Designing a minibinder for a Gluconobacter Secretin/TonB short N-terminal domain

An exposed strand edge poses a mixed chemical problem: its backbone offers hydrogen bonds, while the surface around it combines hydrophobic patches with charged side chains that are costly to strip of water. The target here, a Secretin/TonB short N-terminal domain-containing protein from Gluconobacter, presents such a site to a 73-residue minibinder.

Target sequence: MLLVGMVSPTSAHAPQGMLSCETEKQPVNIPSMPLARAIEILSRQTGCPVLIDPILMDGRTSAAVKGAYTPQVALLHLFGSVHIDVTATVSGLSVSPLDAAALTSGDTRSGLRSAP

Starting binder: SSRFRMLIAIFDGIKQIVVFDYKTGKVFVFRGKKGESLYDLKKRFLKYVKENPNEFSKEMIDYIEYVLNYLLQ

This is the structural model for those sequences.
Amino acid sequence: MLLVGMVSPTSAHAPQGMLSCETEKQPVNIPSMPLARAIEILSRQTGCPVLIDPILMDGRTSAAVKGAYTPQVALLHLFGSVHIDVTATVSGLSVSPLDAAALTSGDTRSGLRSAP
Amino acid sequence: SSRFRMLIAIFDGIKQIVVFDYKTGKVFVFRGKKGESLYDLKKRFLKYVKENPNEFSKEMIDYIEYVLNYLLQ
Repeated sequence: MLLVGMVSPTSAHAPQGMLSCETEKQPVNIPSMPLARAIEILSRQTGCPVLIDPILMDGRTSAAVKGAYTPQVALLHLFGSVHIDVTATVSGLSVSPLDAAALTSGDTRSGLRSAP
Repeated sequence: SSRFRMLIAIFDGIKQIVVFDYKTGKVFVFRGKKGESLYDLKKRFLKYVKENPNEFSKEMIDYIEYVLNYLLQ
């Protein structure tokens, strides 16, 4: 169901426990920047993989995050007021929109999936 | 679509595009290079799909192109 255990991966990642990604606070100081880059920085700093619906990445700028947070909570804060779910799974921190309302960007992206 | 799902996986400076086909249970993973931007990864994946049509069903190709050409710039 999750990304781990792919049909093609002979380049296997070791099985990873994700408990620290939802329980162990660490200092985070990530300024506002393009969201994809902010997530990459957080993932690299924390060692926590992030799995994200591509619709959430396009055209977004992260909120600044400074403080002591678990990786899961820090990731949530990067999205600011956007309504999303962050779920710890065996494969990483999974991010998805709660529903169409989670897409509150100022861009003209209302009417999601209006293309064929 | 309820048949296909795409996710971006980000870990250790590597991004991957993952496409699920829920009808067949198959999962396709296209691995980014260390430090590669999402934009460049998208472009490389679209090129790969075009050059290797035998690895994908027509329906999966249509889905991949829809998501990457319409929903992502």

All structures are modeled, and every effect on binding is a prediction from them, not a measurement. Each variant is made from the baseline, the best design so far, and compared with it. Residues belong to the binder unless assigned to the target.

Problem. R31, on the third strand, has no steady contact with the target. Assess whether R31E damages binding.

Solution. It doesn't; predicted binding is stable. E31 also finds no steady partner, which probably explains why reversing the charge matters little. The baseline keeps R31.

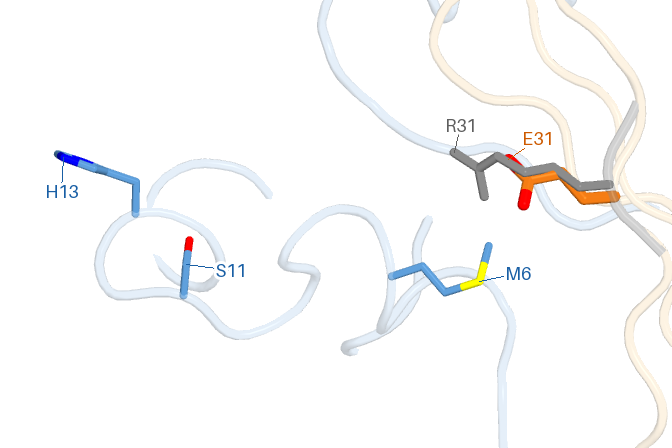
R31E is shown with the old side chain in gray, the new one in orange, and target M6, S11 and H13 in blue. Each close-up shows one of several predicted models, with close polar atoms joined by dashes; the text counts only contacts that most of the models share.

Problem. F11, on the first strand, rests against target G47, C48 and P49, while L71, on the second helix, grazes target I55 and D58. Would F11L+L71M lose grip?

Solution. Yes, its predicted grip loosens greatly, and it is discarded. No reliable bound arrangement emerges. Losing an aromatic ring against proline may hurt, but neither replacement is tested alone.

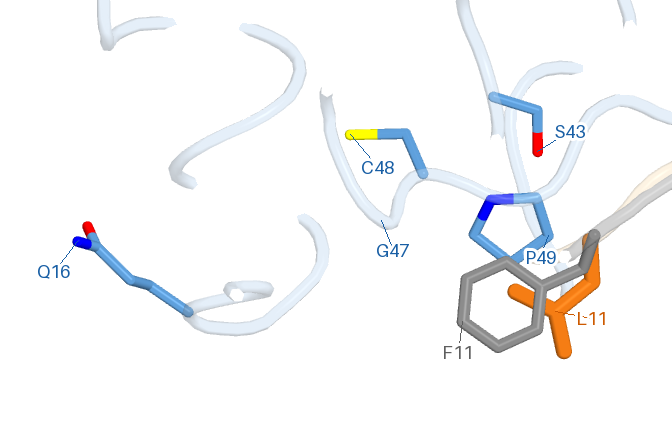
F11L is shown with target Q16, S43, G47, C48 and P49.

Problem. On the first strand, L7 brushes target I52, D53 and P54, while I8 pairs its backbone with target I52 and leans on target P54. Weaker or stronger: the binder with L7W+I8F?

Solution. Far weaker, by prediction, so the baseline stands. The binder cannot be placed with confidence; two large neighboring rings may disturb the strand pairing.

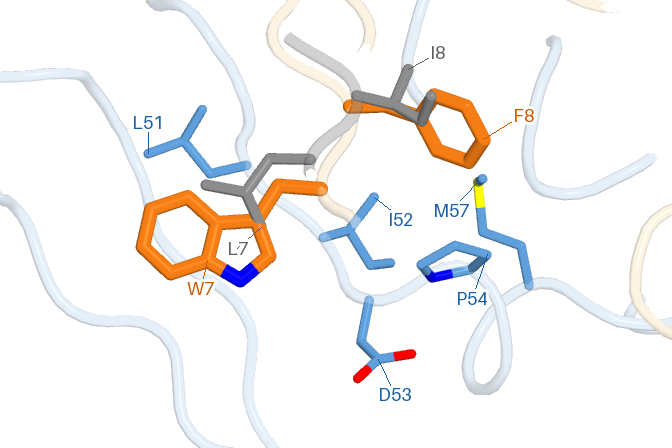
L7W+I8F is shown with target L51, I52, D53, P54 and M57.

Problem. How would I8L, at that same contact with target I52 and P54, change the interaction?

Solution. It is expected to weaken it, and I8 stays. Leucine keeps the backbone hydrogen bond but loses target P54, suggesting that side-chain shape matters even at equal size.

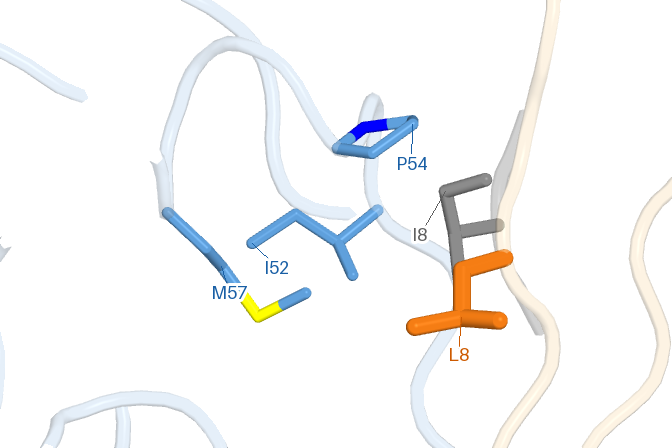
I8L is shown with target I52, P54 and M57.

Problem. F11 covers target G47 through P49, and L71 skims target I55 and D58. Where does F11M+L71R stand relative to the baseline?

Solution. Behind it in predicted binding, and it is dropped. Its placement is uncertain. Both variants lacking F11 suffer, which hints that the ring is useful, although both also alter L71.

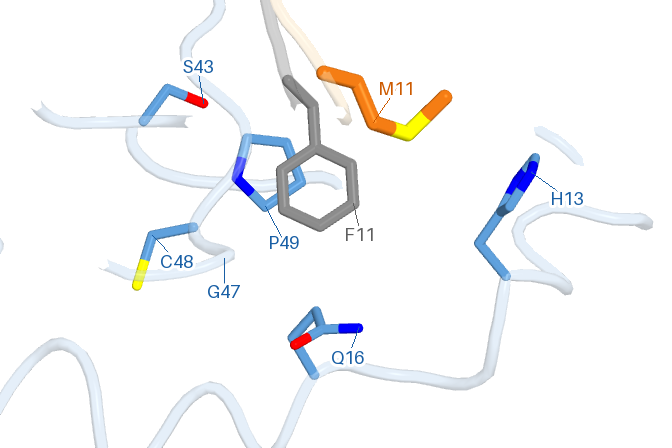
F11M is shown with target H13, Q16, S43, G47, C48 and P49.

Problem. K15, on the second strand, forms a salt bridge with target E40, and Y66, on the second helix, meets target P116. Assess whether K15H+Y66V damages binding.

Solution. It does; predicted binding suffers, and the baseline stays. Histidine is mostly uncharged and valine is short, so either contact could fail, but no dependable structure settles the cause.

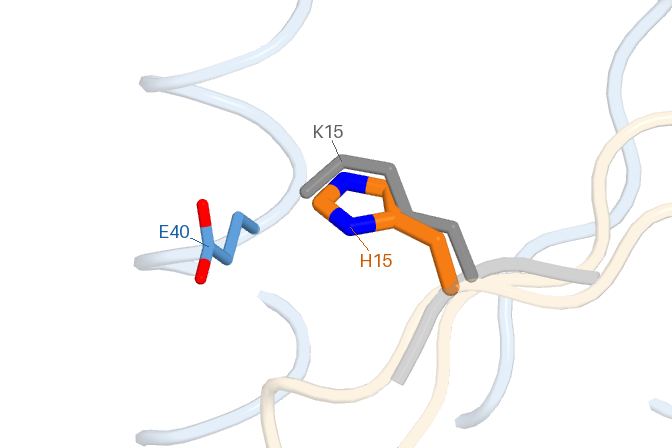
K15H is shown with target E40.

Problem. I8 contacts target I52 and P54, while loop residue D12 only grazes target S43 and R44. Would I8Y+D12G lose grip?

Solution. No, its predicted grip tightens, and it becomes the baseline. Y8 keeps the backbone pairing, lies against target I52, P54, M57 and D58, and hydrogen-bonds to that aspartate. The G12 backbone bonds to target S43. As the binder shifts, I10 reaches target M57 and K42 forms a salt bridge with target D58. Tyrosine's polar-tipped ring and glycine's flexibility may both contribute.

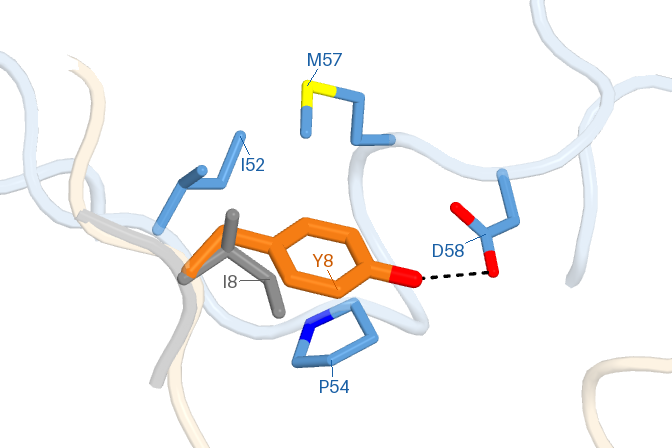
I8Y is shown with target I52, P54, M57 and D58.

Problem. Loop residue K34 has no lasting target contact. Weaker or stronger: the binder with K34E?

Solution. Stronger, by prediction, and the replacement is kept. E34 forms a salt bridge with target R44, although I10 loses target E40. Placing a negative charge near the arginine, where there was a positive one, is the likely benefit.

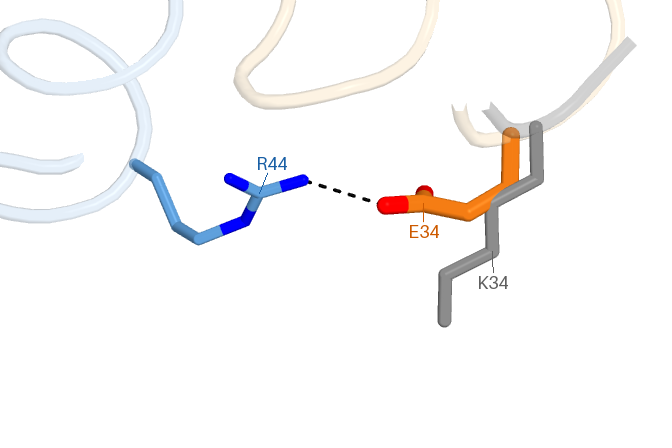
K34E is shown with target R44.

Problem. K42, on the first helix, pairs with target D58. How would K42R change the interaction?

Solution. It is predicted to weaken it greatly, so K42 stays. The binder shifts, and R42 holds no steady contact. The charge is unchanged, so arginine's longer, broader shape may be the obstacle.

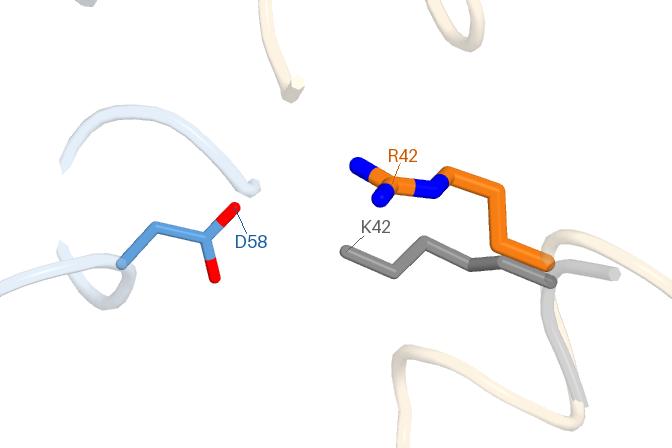
K42R is shown with target D58.

Problem. I10, on the first strand, nestles against target I39 and M57, and its backbone bonds to target S43 and V50. Where does I10Y stand relative to the baseline?

Solution. Far behind in predicted binding, and it is discarded. Y10 keeps those bonds and touches target I39, E40, V50, I52 and M57, while A9 gains target L51. However, the binder moves, and both Y8 and K42 lose target D58. The ring seems to gain local contact at the expense of the overall fit.

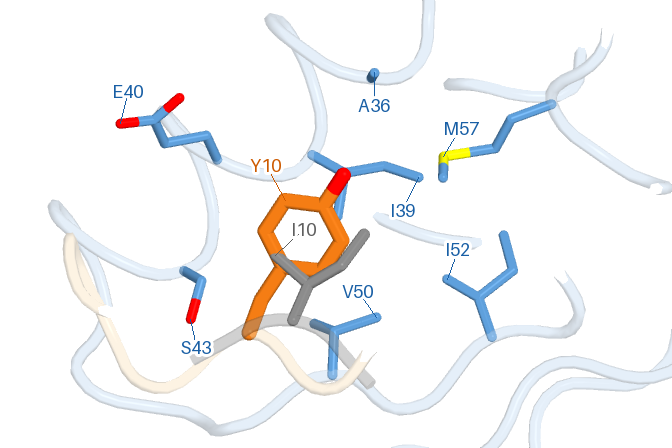
I10Y is shown with target A36, I39, E40, S43, V50, I52 and M57.

Problem. Loop residue G13 lightly touches target E40 and R44. Assess whether G13S damages binding.

Solution. It doesn't; predicted binding is stable, and the baseline keeps G13. Serine makes the same faint contacts. The bridge from E34 to target R44 disappears, suggesting that E34's benefit may not require a fixed ion pair.

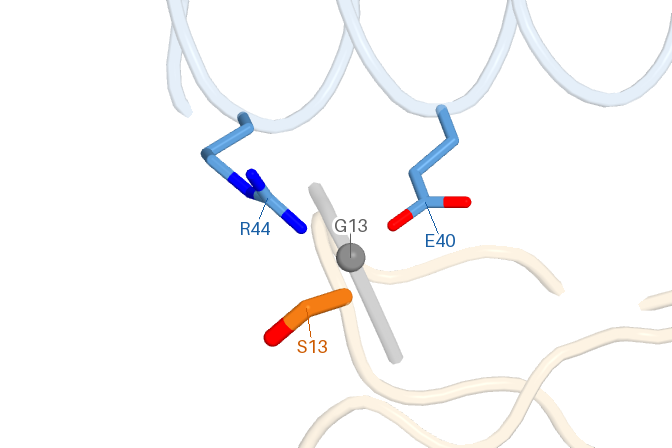
G13S is shown with target E40 and R44.

Problem. Y8 spans target I52, P54, M57 and D58, and L71 now rests on target P54. Would Y8I+L71I lose grip?

Solution. No, its predicted grip tightens, and both replacements carry forward. I8 retains only the backbone pairing and target P54, while I71 touches target P54 and I55. The binder shifts, bringing I10, V67 and L72 onto target E40, P54 and M57, respectively; L7 loses target D53 and K42 loses its bridge. Better packing around the second helix may outweigh those losses.

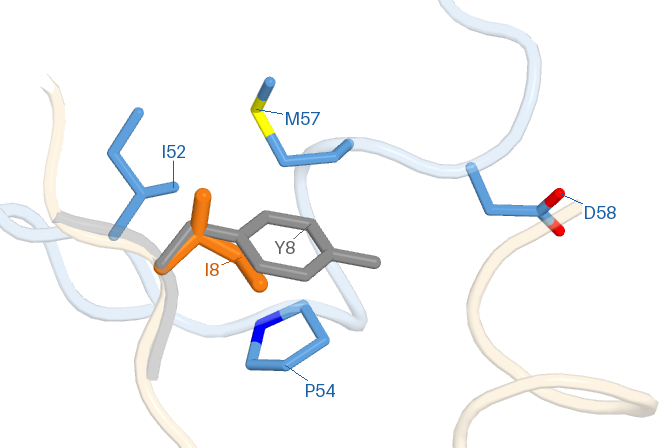
Y8I is shown with target I52, P54, M57 and D58.

Problem. I8 again contacts target I52 and P54, and K15 bridges to target E40. Weaker or stronger: the binder with I8Y+K15I?

Solution. Stronger, by prediction, making it the baseline. Y8 recovers its broad contacts and hydrogen bond, K42 regains target D58, and I15 lies against target E40. I10 adds packing with target V50, G13 takes over from I10 and G12 in bonding to target S43, and V67 leaves target P54. Packing along glutamate's carbon chain may substitute for the salt bridge, though neither replacement is isolated.

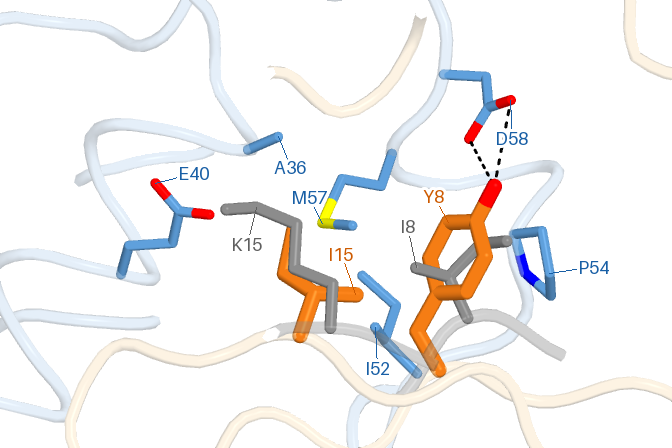
I8Y+K15I is shown with target A36, E40, I52, P54, M57 and D58.

Problem. G12 skims target S43 and R44, while L72, in the terminal loop, covers target P54, I55 and D58. How would G12D+L72K change the interaction?

Solution. It likely wouldn't change it, according to the prediction, and the baseline stands. D12 makes a backbone hydrogen bond to target R44, while K72 merely brushes target G59. A gain and a loss may cancel.

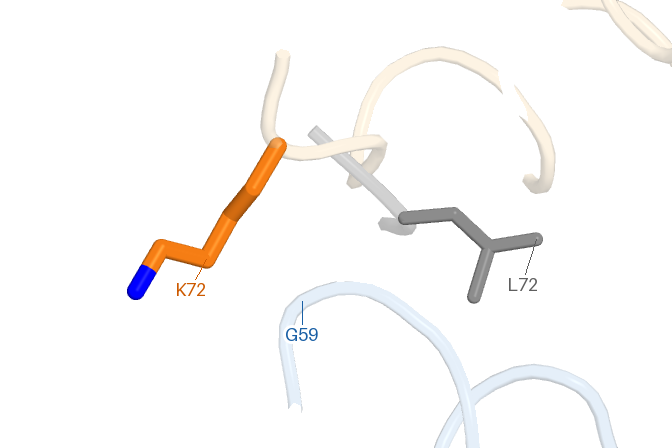
L72K is shown with target G59, with the old binder laid onto the new pose.

Problem. L7 grazes target I52, D53 and P54, and G12 grazes target S43 and R44. Where does L7V+G12I stand relative to the baseline?

Solution. Behind it in predicted binding, and it is dropped. V7 still brushes target I52 and P54, while I12 gains packing and a backbone bond with target R44. These contacts do not explain the decline.

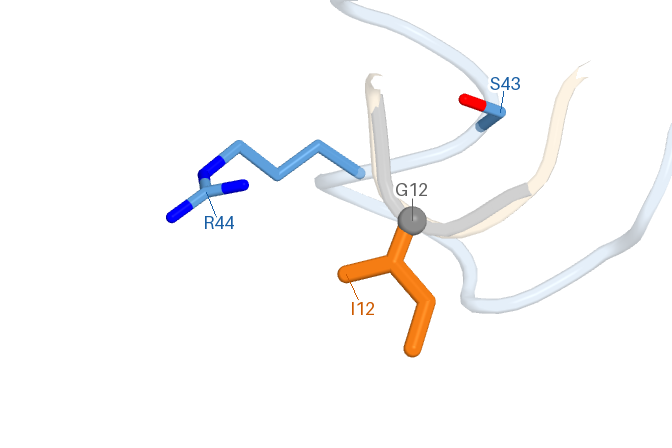
G12I is shown with target S43 and R44.

Problem. I15 meets target E40, and L38, on the first helix, meets target A36. Assess whether I15F+L38K damages binding.

Solution. It does; predicted binding suffers severely, and neither is kept. F15 spreads over target A36, E40 and M57, while K38 keeps target A36 and bridges to target D58. L7 and G12 also gain contacts, but M6 loses target P54 and Y8 loses target D58. The ring may crowd the interface, or the lysine may compete with Y8.

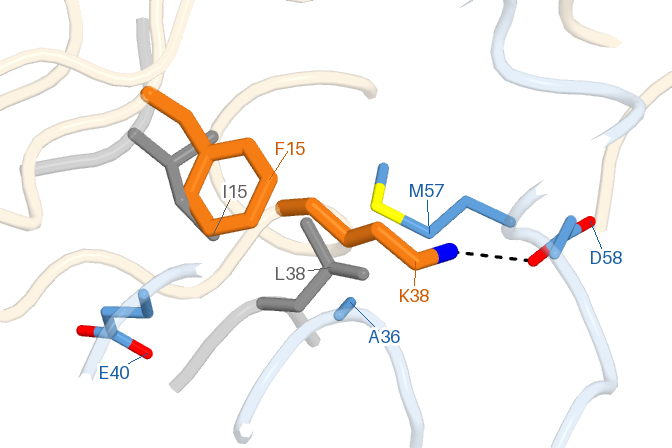
I15F+L38K is shown with target A36, E40, M57 and D58.

Problem. K42 bridges to target D58, and L72 rests against target P54, I55 and D58. Would K42M+L72K lose grip?

Solution. Yes, its predicted grip loosens greatly, and the baseline stays. No trustworthy placement emerges. Methionine cannot form the bridge, and L72K is tolerated alongside G12D, so K42M is the likelier cause, though it is not tested alone.

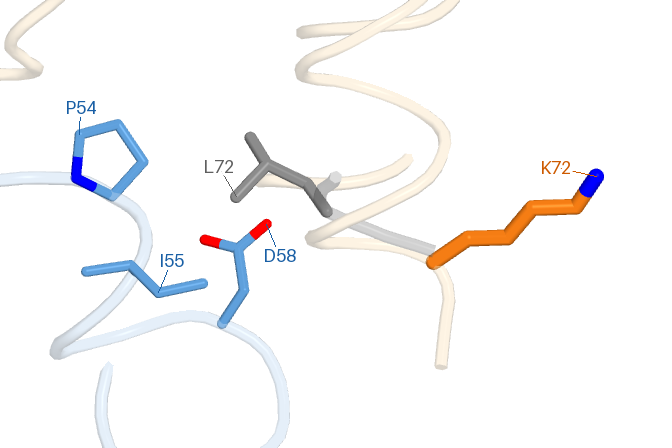
L72K is shown with target P54, I55 and D58, with the variant laid onto the earlier design's pose.

Problem. I10 sits against target I39, E40 and V50, pairing its backbone with that valine. Weaker or stronger: the binder with I10M?

Solution. Far weaker, by prediction, so I10 stays. The bound arrangement is uncertain. Together with I10Y, this suggests that the position needs a compact, branched side chain.

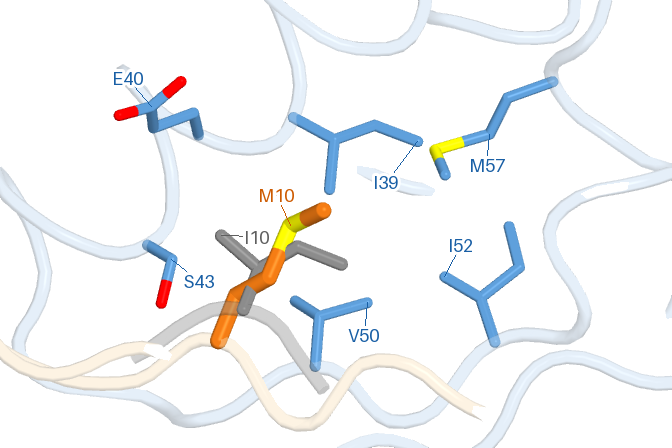
I10M is shown with target I39, E40, S43, V50, I52 and M57.

The best design overall carries I8Y+D12G+K15I+K34E+L71I. It is predicted to bind far better than the start, and its interface is modeled with confidence.

Final binder: SSRFRMLYAIFGGIIQIVVFDYKTGKVFVFRGKEGESLYDLKKRFLKYVKENPNEFSKEMIDYIEYVLNYILQ

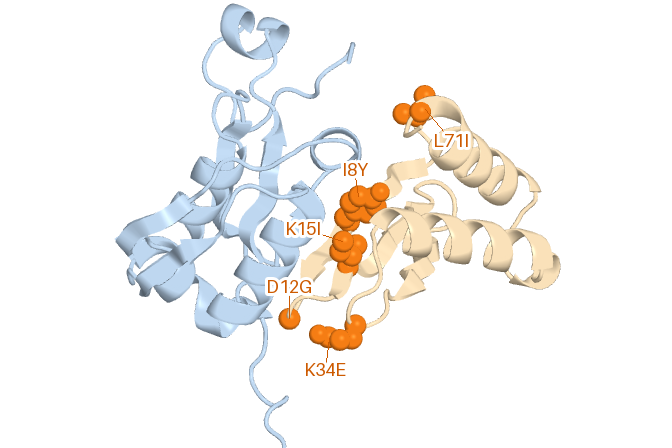
The final complex is shown with the target pale blue, the binder pale orange, and side chains that differ from the start as orange spheres.

The predictions favor a binder whose first strand pairs with target I52 and V50 through positions 8 and 10. Position 10 prefers isoleucine to tyrosine or methionine. Position 8 accommodates isoleucine against target P54, or tyrosine reaching on to target M57 and D58, while leucine fares worse than isoleucine. Phenylalanine at 11, over target P49, appears worth keeping.

Around that strand, the favored design has aliphatic side chains: M6 and L72 on target P54, I15 on target E40, L38 on target A36, and isoleucine at 71. Glycines at 12 and 13 bring the loop backbone near target S43, though neither seems essential. The predictions also favor glutamate at 34 near target R44 and lysine at 42 opposite target D58. They argue against treating arginine as equivalent to that lysine, and against bulky replacements that gain local contacts while disturbing the rest of the interface.